# Designing an antibody Fv against a putative Anaerotignum thioesterase

The target is a putative thioesterase domain-containing protein from Anaerotignum, possibly a single domain of it.

Target sequence: MDTKAFTSFLHSNIPLTEFMDIQAETYTPEKMVLSVPFAQNKNDKNTGFAGSISALMTVCGWSVMYANFHELLPKGNIVAQKTQLRYIAPITSDFRAECICNDPESKQALLDSFAERGKGKLILNIQCFCGDLLAAEMEATYYITK

Starting Fv, numbered sequentially along each chain: VH: EVQLQQSGAELVKPGASVKLSCTASGFTFTKYFMHWVKQRPEQGLEWIGRIRPIDGDTKYDPKFQGKATITADTSSNTAYLQLSSLTSEDTAVYYCARMGKDGYWGQGTTLTVSS VL: DIVLTQSQKFMSTSVGDRVSVTCKASQNVGYDLAWYQQKPGQSPKALIYSAIYRESGVPDRFTGSGSGTDFTLTISNVQSEDLAEYFCQQLKSYPRTFGGGTKLEIK

In silico complex, binder last:
Amino acid sequence: MDTKAFTSFLHSNIPLTEFMDIQAETYTPEKMVLSVPFAQNKNDKNTGFAGSISALMTVCGWSVMYANFHELLPKGNIVAQKTQLRYIAPITSDFRAECICNDPESKQALLDSFAERGKGKLILNIQCFCGDLLAAEMEATYYITK
Amino acid sequence: EVQLQQSGAELVKPGASVKLSCTASGFTFTKYFMHWVKQRPEQGLEWIGRIRPIDGDTKYDPKFQGKATITADTSSNTAYLQLSSLTSEDTAVYYCARMGKDGYWGQGTTLTVSS
Amino acid sequence: DIVLTQSQKFMSTSVGDRVSVTCKASQNVGYDLAWYQQKPGQSPKALIYSAIYRESGVPDRFTGSGSGTDFTLTISNVQSEDLAEYFCQQLKSYPRTFGGGTKLEIK
């Protein structure tokens, strides 16, 4: 699935992502980049809306889970259990969430646990950038459960 | 406390290569883009490029493509700038920098290219 | 490439004065502009990020303003230690270009 197809998939299945105009810039099992325009995602002070930042970063982590484990979805569900989000700097232009997932052992541990116990988890670190500015960071625990 | 400690001054001959280093401490190296900047007295500040250490993703000013190679070693929290086929135009002070909120610049490395 | 023009190469002022350093971008950069201070013999020091936000530890007398193409760094109540060169840099597009600099002299 290329980035254009994944964008359409998100918009069709998660209507808020269409309203935010989320676009997939990178879609691989190892790296996810989702972007939004500032205009649809700003607050009353003309900076990035905290709710949009949180939603974008959460969908970014969800998309990593999907890219790695979508073959399990007929038998399970991807759910977010816990997020810790820190807002670092105001956002004043278009922004994006990025998530790097380069740990094959953690992915395999999830698969093994899902096969054995019907659930597996992955802890992801998601960053939000405005250009080269790190504007927010999130640690998120995702599960795939039967 | 944030520090960017750069390698010492270099005197090299034309046609050689050099590798400058920038060691980070006091912050999580993999979370921030690392930039390289060239400064000459008459030319001001020139952005060379930047790297994202966690995945090695790089961007360069086109005029430094083929001249500059930026790498990072996450195990030692060190970014590198390699300059090839040196000429007198490469004589400059080179800075590594973290940019954006909480920006910080290293002390600079003087490179002199002389026969 | 986005060209940043600092039209005043040199400025002279006195302690206690108010001075404004300007930076004009050849294209709209939104708020993606930084200001740096470089004192003689030193590396640059970050002053302002995202056009209008002061870095931690930077005195209140330094203020960034503007957006789009026209930007200003204002130094109120100038102090003798403000003797430096001031640069703008845009962070909207690659390459991340700098302005030519403005040297501030204190009488």

All structures and binding outcomes here come from computation, not measurement.

## VH Tyr32→Phe / VH Ile54→Leu / VL Asp32→Leu

Q: VH Tyr32 rests against target Leu134, VH Ile54 meets target Ile100, and VL Asp32 hydrogen-bonds to target Ser93. What does changing all three do?

A: Predicted affinity is higher, and this design becomes the reference. Both VH positions keep their partners. VL Leu32 lies against target Ser93, Cys130 and Gly131, while VL Tyr94 loses a hydrogen bond to target Asp132. Broader nonpolar contact may outweigh the lost bonds.

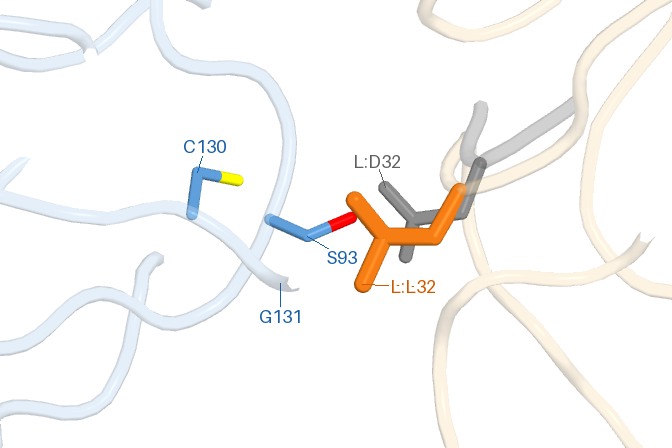
VL Asp32→Leu beside target Ser93, Cys130 and Gly131, with the old side chain gray, the new one orange and the target blue. Each close-up shows one of several predicted models, with close polar atoms joined by dashes; the discussion ignores those that don't recur across predictions.

## VH Arg52→Asn / VH Met99→Phe

Q: VH Arg52 forms a salt bridge with target Glu98, hydrogen-bonds to Gln127 and touches Ile100, but sits near the target's positive Lys31. VH Met99 only grazes target Asp132. How do asparagine and phenylalanine fare?

A: Predicted binding is improved, giving a new reference. VH Asn52 just brushes target Glu98 and Ile100, and VH Phe99 settles against target Asp132. Relief of charge repulsion may repay the lost polar bonds, and the ring may also help.

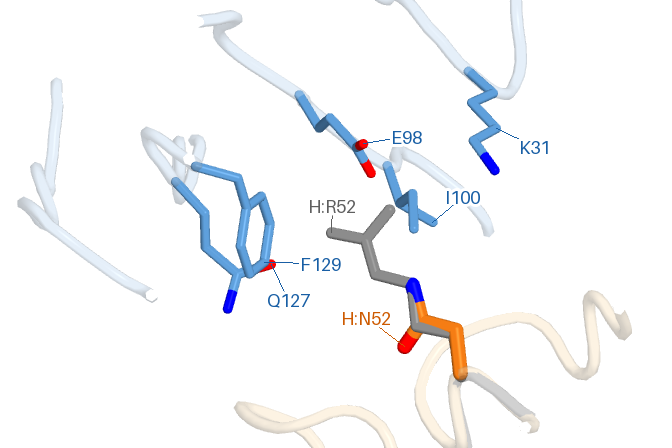
VH Arg52→Asn with target Lys31, Glu98, Ile100, Gln127 and Phe129.

## VL Gly30→Asp / VL Tyr31→Met / VL Leu91→Phe / VL Ser93→Ala

Q: VL Gly30 skims target Ser93, VL Tyr31 touches target Thr92, VL Leu91 meets target Asp132, and VL Ser93 has no steady partner. What follows from these changes?

A: The set is computed to be favorable and is carried forward as the reference. VL Asp30 hydrogen-bonds to target Ser93, VL Met31 keeps target Thr92, and VL Phe91 covers target Gly131 as well as Asp132. VL Ala93 makes no lasting contact. The added bond and wider ring coverage are plausible contributors.

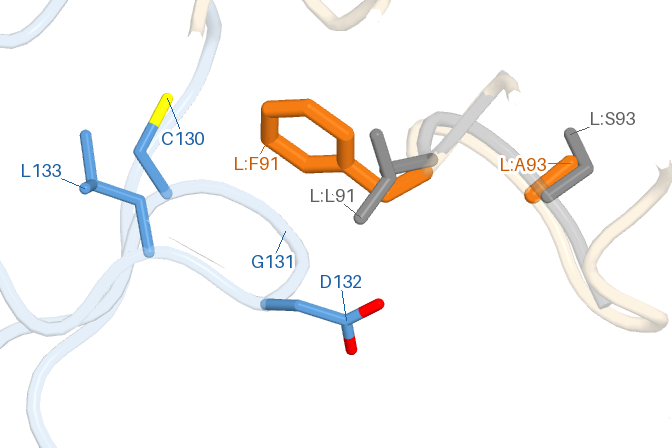
VL Leu91→Phe / VL Ser93→Ala near target Cys130, Gly131, Asp132 and Leu133.

## VH Phe32→Leu / VL Tyr49→Gly

Q: VH Phe32 lies on target Leu134, and the framework residue VL Tyr49 on target Leu133. What happens with smaller residues?

A: Predicted affinity is lower, so the reference stays. VH Leu32 still reaches its partner, but VL Gly49 does not. Uncovering the hydrophobic target Leu133 probably accounts for some of the loss.

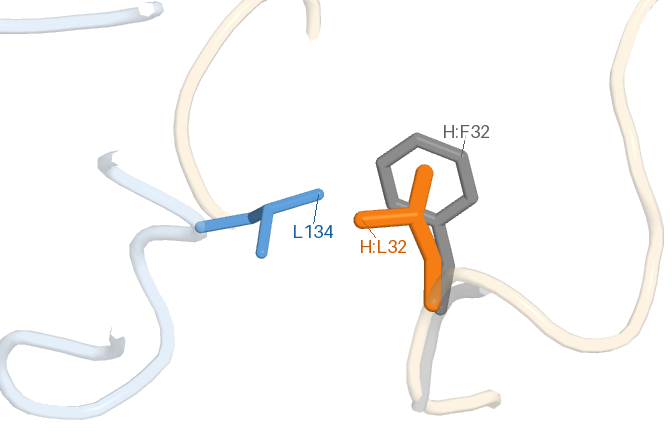
VH Phe32→Leu beside target Leu134.

## VH Leu54→Phe / VL Tyr49→Gly

Q: VH Leu54 contacts target Ile100. What if it becomes aromatic while VL Tyr49, the partner of target Leu133, again becomes glycine?

A: Predicted binding is greatly reduced, and the design is dropped. No reliable complex is modelled. Since the previous design kept a pose with VL Gly49, the VH ring may add to the trouble, perhaps through crowding.

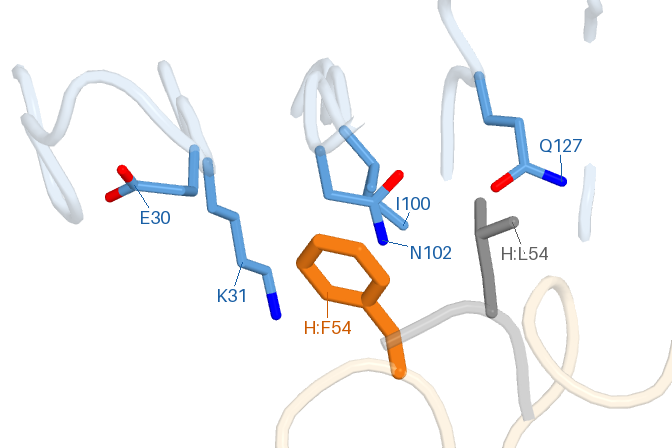
VH Leu54→Phe with target Glu30, Lys31, Ile100, Asn102 and Gln127.

## VH Phe33→Leu / VH Asp57→Thr / VL Asp30→Ser

Q: VH Phe33 meets target Phe129, VH Asp57 pairs with target Lys31, and VL Asp30 bonds to target Ser93. How does this trio of changes perform?

A: It is computed to be highly unfavorable, and the reference holds. The binding position is too uncertain to read new contacts. Giving up an aromatic pairing and a salt bridge together may be too costly.

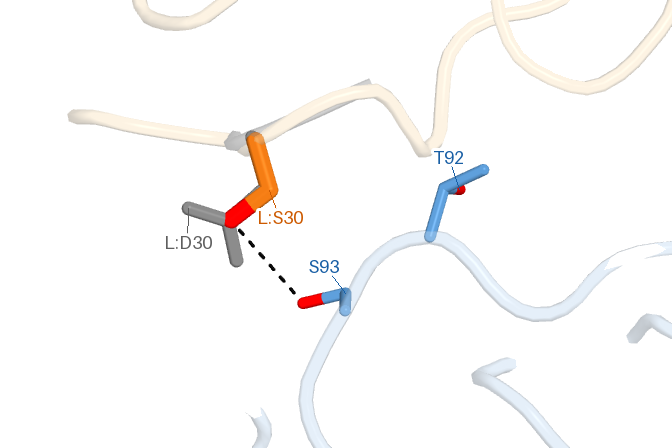
VL Asp30→Ser near target Thr92 and Ser93.

## VH Phe99→Met / VH Gly100→Ala

Q: VH Phe99 presses on target Asp132, and VH Gly100 lightly touches target Asp132 and Leu133. What comes of methionine and alanine here?

A: Predicted binding is essentially unchanged, and the reference is kept. VH Met99 loses contact, while VH Ala100 fits against both target residues. VH Phe33 gains target Asp132, and VH Phe32 leaves target Leu134. VH Lys101 trades its backbone bond with target Ile88 for contact with Leu133. Gains and losses seem to cancel.

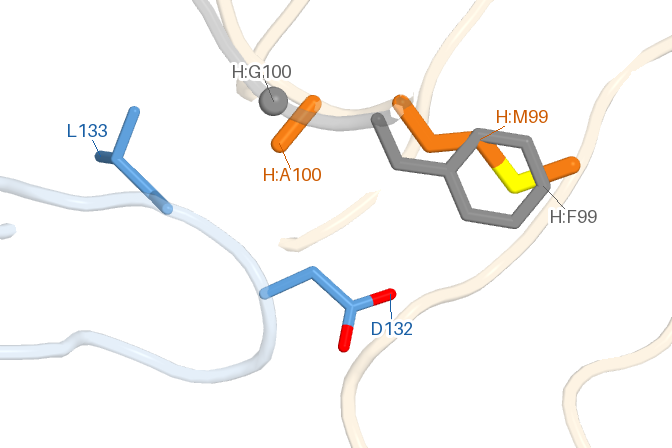
VH Phe99→Met / VH Gly100→Ala beside target Asp132 and Leu133.

## VL Asp30→His / VL Tyr53→Gln / VL Phe91→Val

Q: These VL positions touch target Ser93, Pro90 and the Gly131–Asp132 pair, respectively. What is the effect of changing them together?

A: Predicted affinity falls below that of the reference, which remains. VL His30 preserves the hydrogen bond, but VL Gln53 hardly reaches target Pro90, and VL Val91 retains only target Asp132. The two rings probably supply surface that their replacements lack.

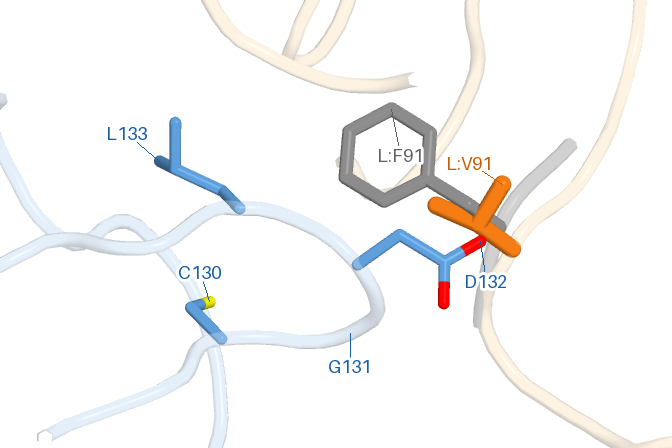
VL Phe91→Val with target Cys130, Gly131, Asp132 and Leu133.

## VH Leu54→Phe / VH Asp57→Asn / VH Lys101→Gly / VL Leu32→Gly

Q: VH Leu54 touches target Ile100, VH Asp57 pairs with target Lys31, and VH Lys101 bonds to the backbone of target Ile88. VL Leu32 covers target Ser93 and Cys130. Where do these changes lead?

A: Predicted affinity is much lower, and none is retained. The model finds no dependable pose. Removing two contacting side chains and a charge could explain this, as could the recurring VH Phe54.

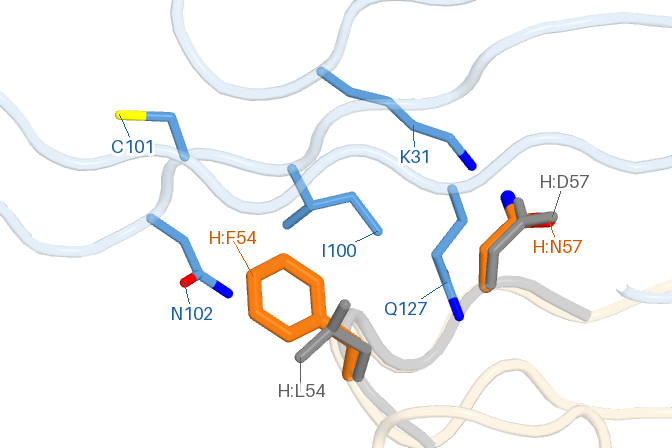
VH Leu54→Phe / VH Asp57→Asn laid onto the earlier design's pose, near target Lys31, Ile100, Cys101, Asn102 and Gln127.

## VH Phe33→Arg / VH Asp55→Tyr / VL Phe91→Leu

Q: VH Phe33 adjoins target Phe129, VH Asp55 pairs with target Lys31 and touches Ile100, and VL Phe91 spans target Gly131 and Asp132. How does the variant compare?

A: Predicted binding is sharply reduced, leaving the reference in place. The Fv cannot be placed with confidence. Arginine may suit the nonpolar target Phe129 poorly, and tyrosine cannot replace the salt bridge.

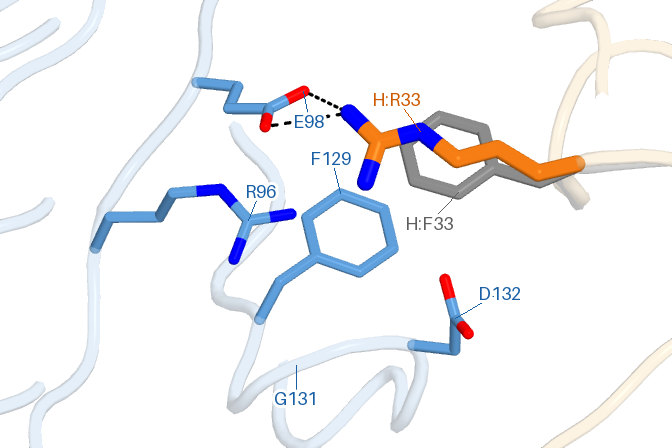
VH Phe33→Arg with target Arg96, Glu98, Phe129, Gly131 and Asp132.

## VH Gly100→Arg / VL Asp30→His / VL Phe91→Tyr

Q: VH Gly100 skims target Asp132 and Leu133, VL Asp30 bonds to target Ser93, and VL Phe91 covers target Gly131 and Asp132. What do larger side chains do?

A: They are computed to be strongly unfavorable and are discarded. No trustworthy pose emerges. VL His30 kept its bond earlier, so crowding by the arginine or the tyrosine hydroxyl seems the likelier cause.

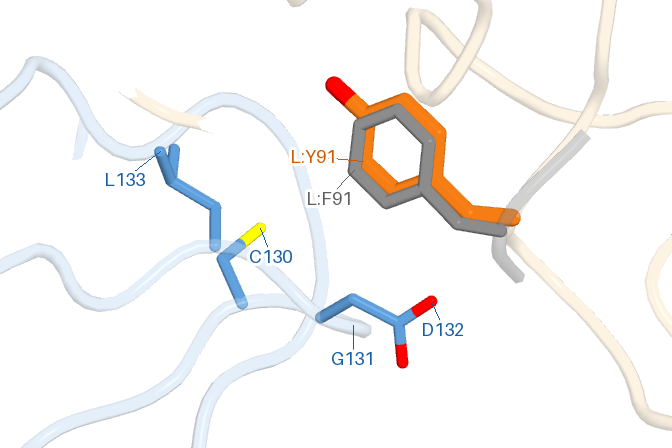
VL Phe91→Tyr near target Cys130, Gly131, Asp132 and Leu133.

## VH His35→Arg / VH Asp57→Trp / VL Tyr49→Ile / VL Arg96→Tyr

Q: VH His35 grazes target Asp132, and VL Tyr49 meets target Leu133. VH Asp57 and VL Arg96 form salt bridges with target Lys31 and Asp132, respectively. What is the result?

A: Predicted affinity is lower, and the reference stands. VH Arg35 has no steady partner, VH Trp57 only brushes target Lys31, and VL Ile49 keeps its contact. VL Tyr96 hydrogen-bonds to the side chain and backbone of target Asp132, which also gains VH Phe33 and a salt bridge from VH Arg50. However, contacts with target Leu134, Ile88 and Gly131 are lost. The rearrangement apparently gives up more than it recovers.

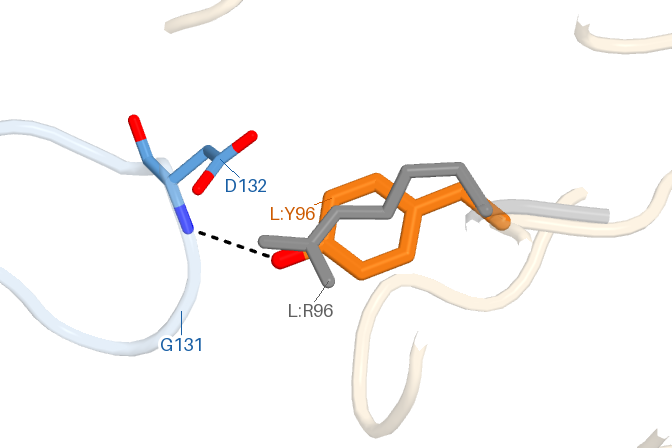
VL Arg96→Tyr beside target Gly131 and Asp132.

## VH Lys31→Met / VH Gly100→Pro / VL Leu32→Ile

Q: VH Lys31 makes a salt bridge with target Glu137 and a backbone hydrogen bond with Gln127. VH Gly100 borders target Asp132 and Leu133, and VL Leu32 touches target Ser93 and Cys130. How do these nonpolar replacements fare?

A: Predicted binding is greatly reduced, so they are set aside. VH Met31 rests on target Leu134 and Glu137 without either polar bond. VH Pro100 presses on its target neighbors, and VL Ile32 keeps its partners. Surrounding contacts shift much as they did with VH Ala100, which suggests that the lost lysine bonds matter, though proline could also strain the loop.

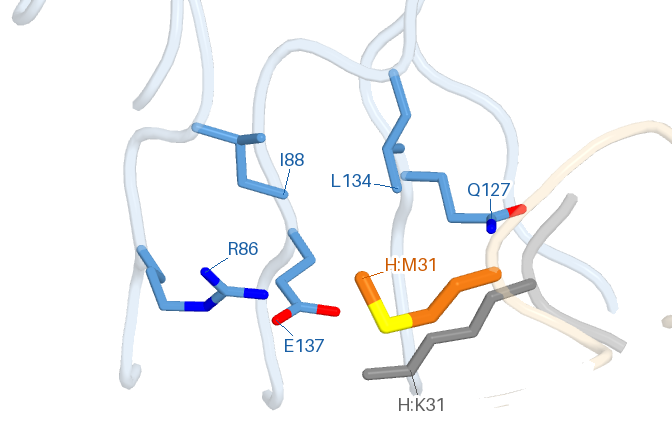
VH Lys31→Met with target Arg86, Ile88, Gln127, Leu134 and Glu137.

## VH Phe33→Val / VH Asn52→Thr / VL Phe91→Ile

Q: VH Phe33 meets target Phe129, VH Asn52 brushes target Glu98 and Ile100, and VL Phe91 covers target Gly131 and Asp132. What do β-branched residues bring?

A: Predicted affinity is far lower, and the reference is retained. VH Val33 loses contact, VH Thr52 only skims target Ile100, and VL Ile91 misses target Gly131. VH Lys101 gains some contact with target Ile88, apparently too little to offset the missing rings.

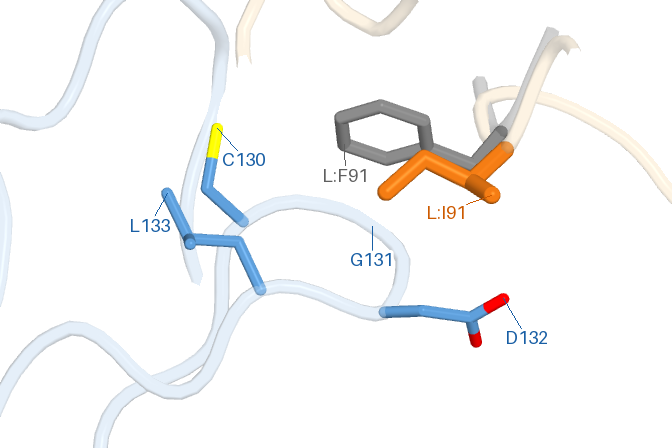
VL Phe91→Ile near target Cys130, Gly131, Asp132 and Leu133.

## VH Phe33→Ile / VH Asp57→Gly / VH Gly100→Ser / VL Phe91→Trp

Q: The three VH residues sit by target Phe129, Lys31 and Asp132–Leu133, respectively, and VL Phe91 by target Gly131 and Asp132. How does this combination do?

A: It is computed to be very unfavorable and is not adopted. VH Ile33 and Gly57 lose their partners. VH Ser100 bonds to the backbone of target Leu134, and VL Trp91 contacts target Asp132 and Leu133. VL Leu32 and Tyr49 gain target Gly131 and Ala89, respectively. These additions seemingly cannot replace the aromatic pairing and salt bridge.

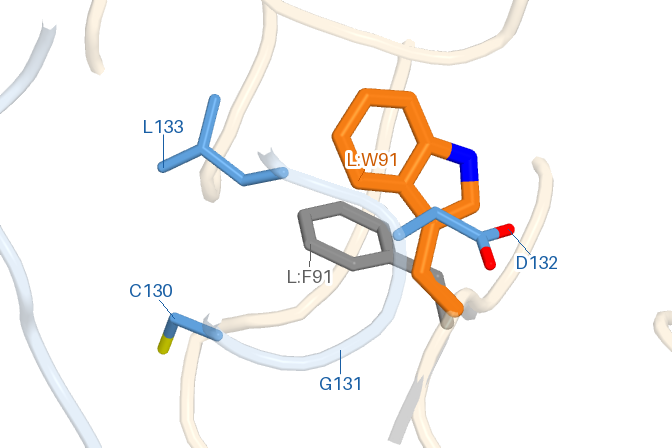
VL Phe91→Trp with target Cys130, Gly131, Asp132 and Leu133.

## VH Lys31→Arg / VH Asp55→Arg

Q: VH Lys31 bonds to target Glu137 and Gln127, while VH Asp55 pairs with target Lys31 and touches Ile100. What happens with arginine at both?

A: Predicted binding drops steeply, and the reference stays. No convincing complex is modelled. The first change preserves charge, but the second reverses it beside target Lys31, making repulsion a likely cause.

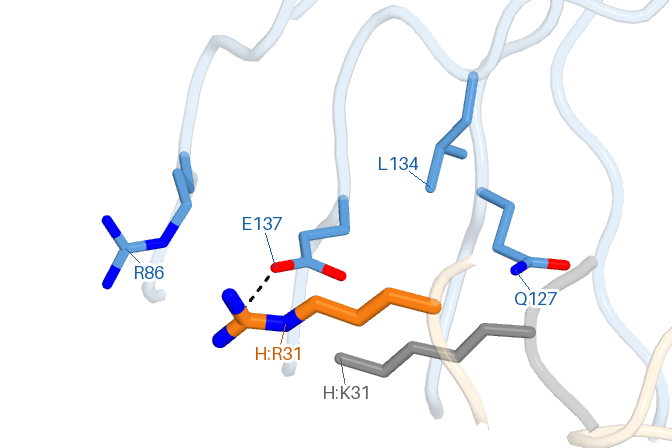
VH Lys31→Arg near target Arg86, Gln127, Leu134 and Glu137.

## What the predictions favor

The best design is the third, which accumulates the first three sets of changes. It has a confidently modelled interface and much higher predicted affinity than the start.

Final sequence: VH: EVQLQQSGAELVKPGASVKLSCTASGFTFTKFFMHWVKQRPEQGLEWIGRINPLDGDTKYDPKFQGKATITADTSSNTAYLQLSSLTSEDTAVYYCARFGKDGYWGQGTTLTVSS VL: DIVLTQSQKFMSTSVGDRVSVTCKASQNVDMLLAWYQQKPGQSPKALIYSAIYRESGVPDRFTGSGSGTDFTLTISNVQSEDLAEYFCQQFKAYPRTFGGGTKLEIK

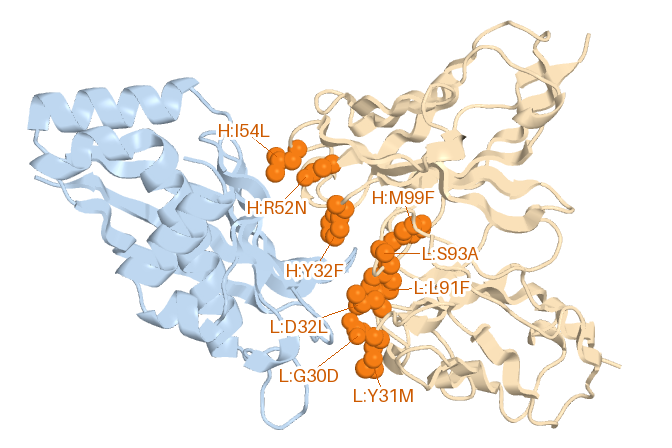
The final complex, with the target pale blue, the binder pale orange and side chains that differ from the start as orange spheres.

Because the changes came in groups, each position's role is inferred. The predictions favor phenylalanine at VH 33 against target Phe129 and at VL 91 over target Gly131 and Asp132. Tyrosines at VL 49 and 53 cover target Leu133 and Pro90, and VH Phe32 meets target Leu134. Leucine suits VH 54 beside target Ile100 and VL 32 beside target Cys130.

The favored charges complement the target: VH Asp55 and Asp57 face target Lys31, VH Lys31 faces target Glu137, and VL Arg96 faces target Asp132. VL Asp30 and VH Lys101 add hydrogen bonds to target Ser93 and the Ile88 backbone.

The predictions argue against positive charge near target Lys31, a ring at VH 54, arginine or proline at VH 100, and replacing the phenylalanines at VH 33 and VL 91. New contacts elsewhere do not appear to compensate for losing these aromatic contacts and salt bridges.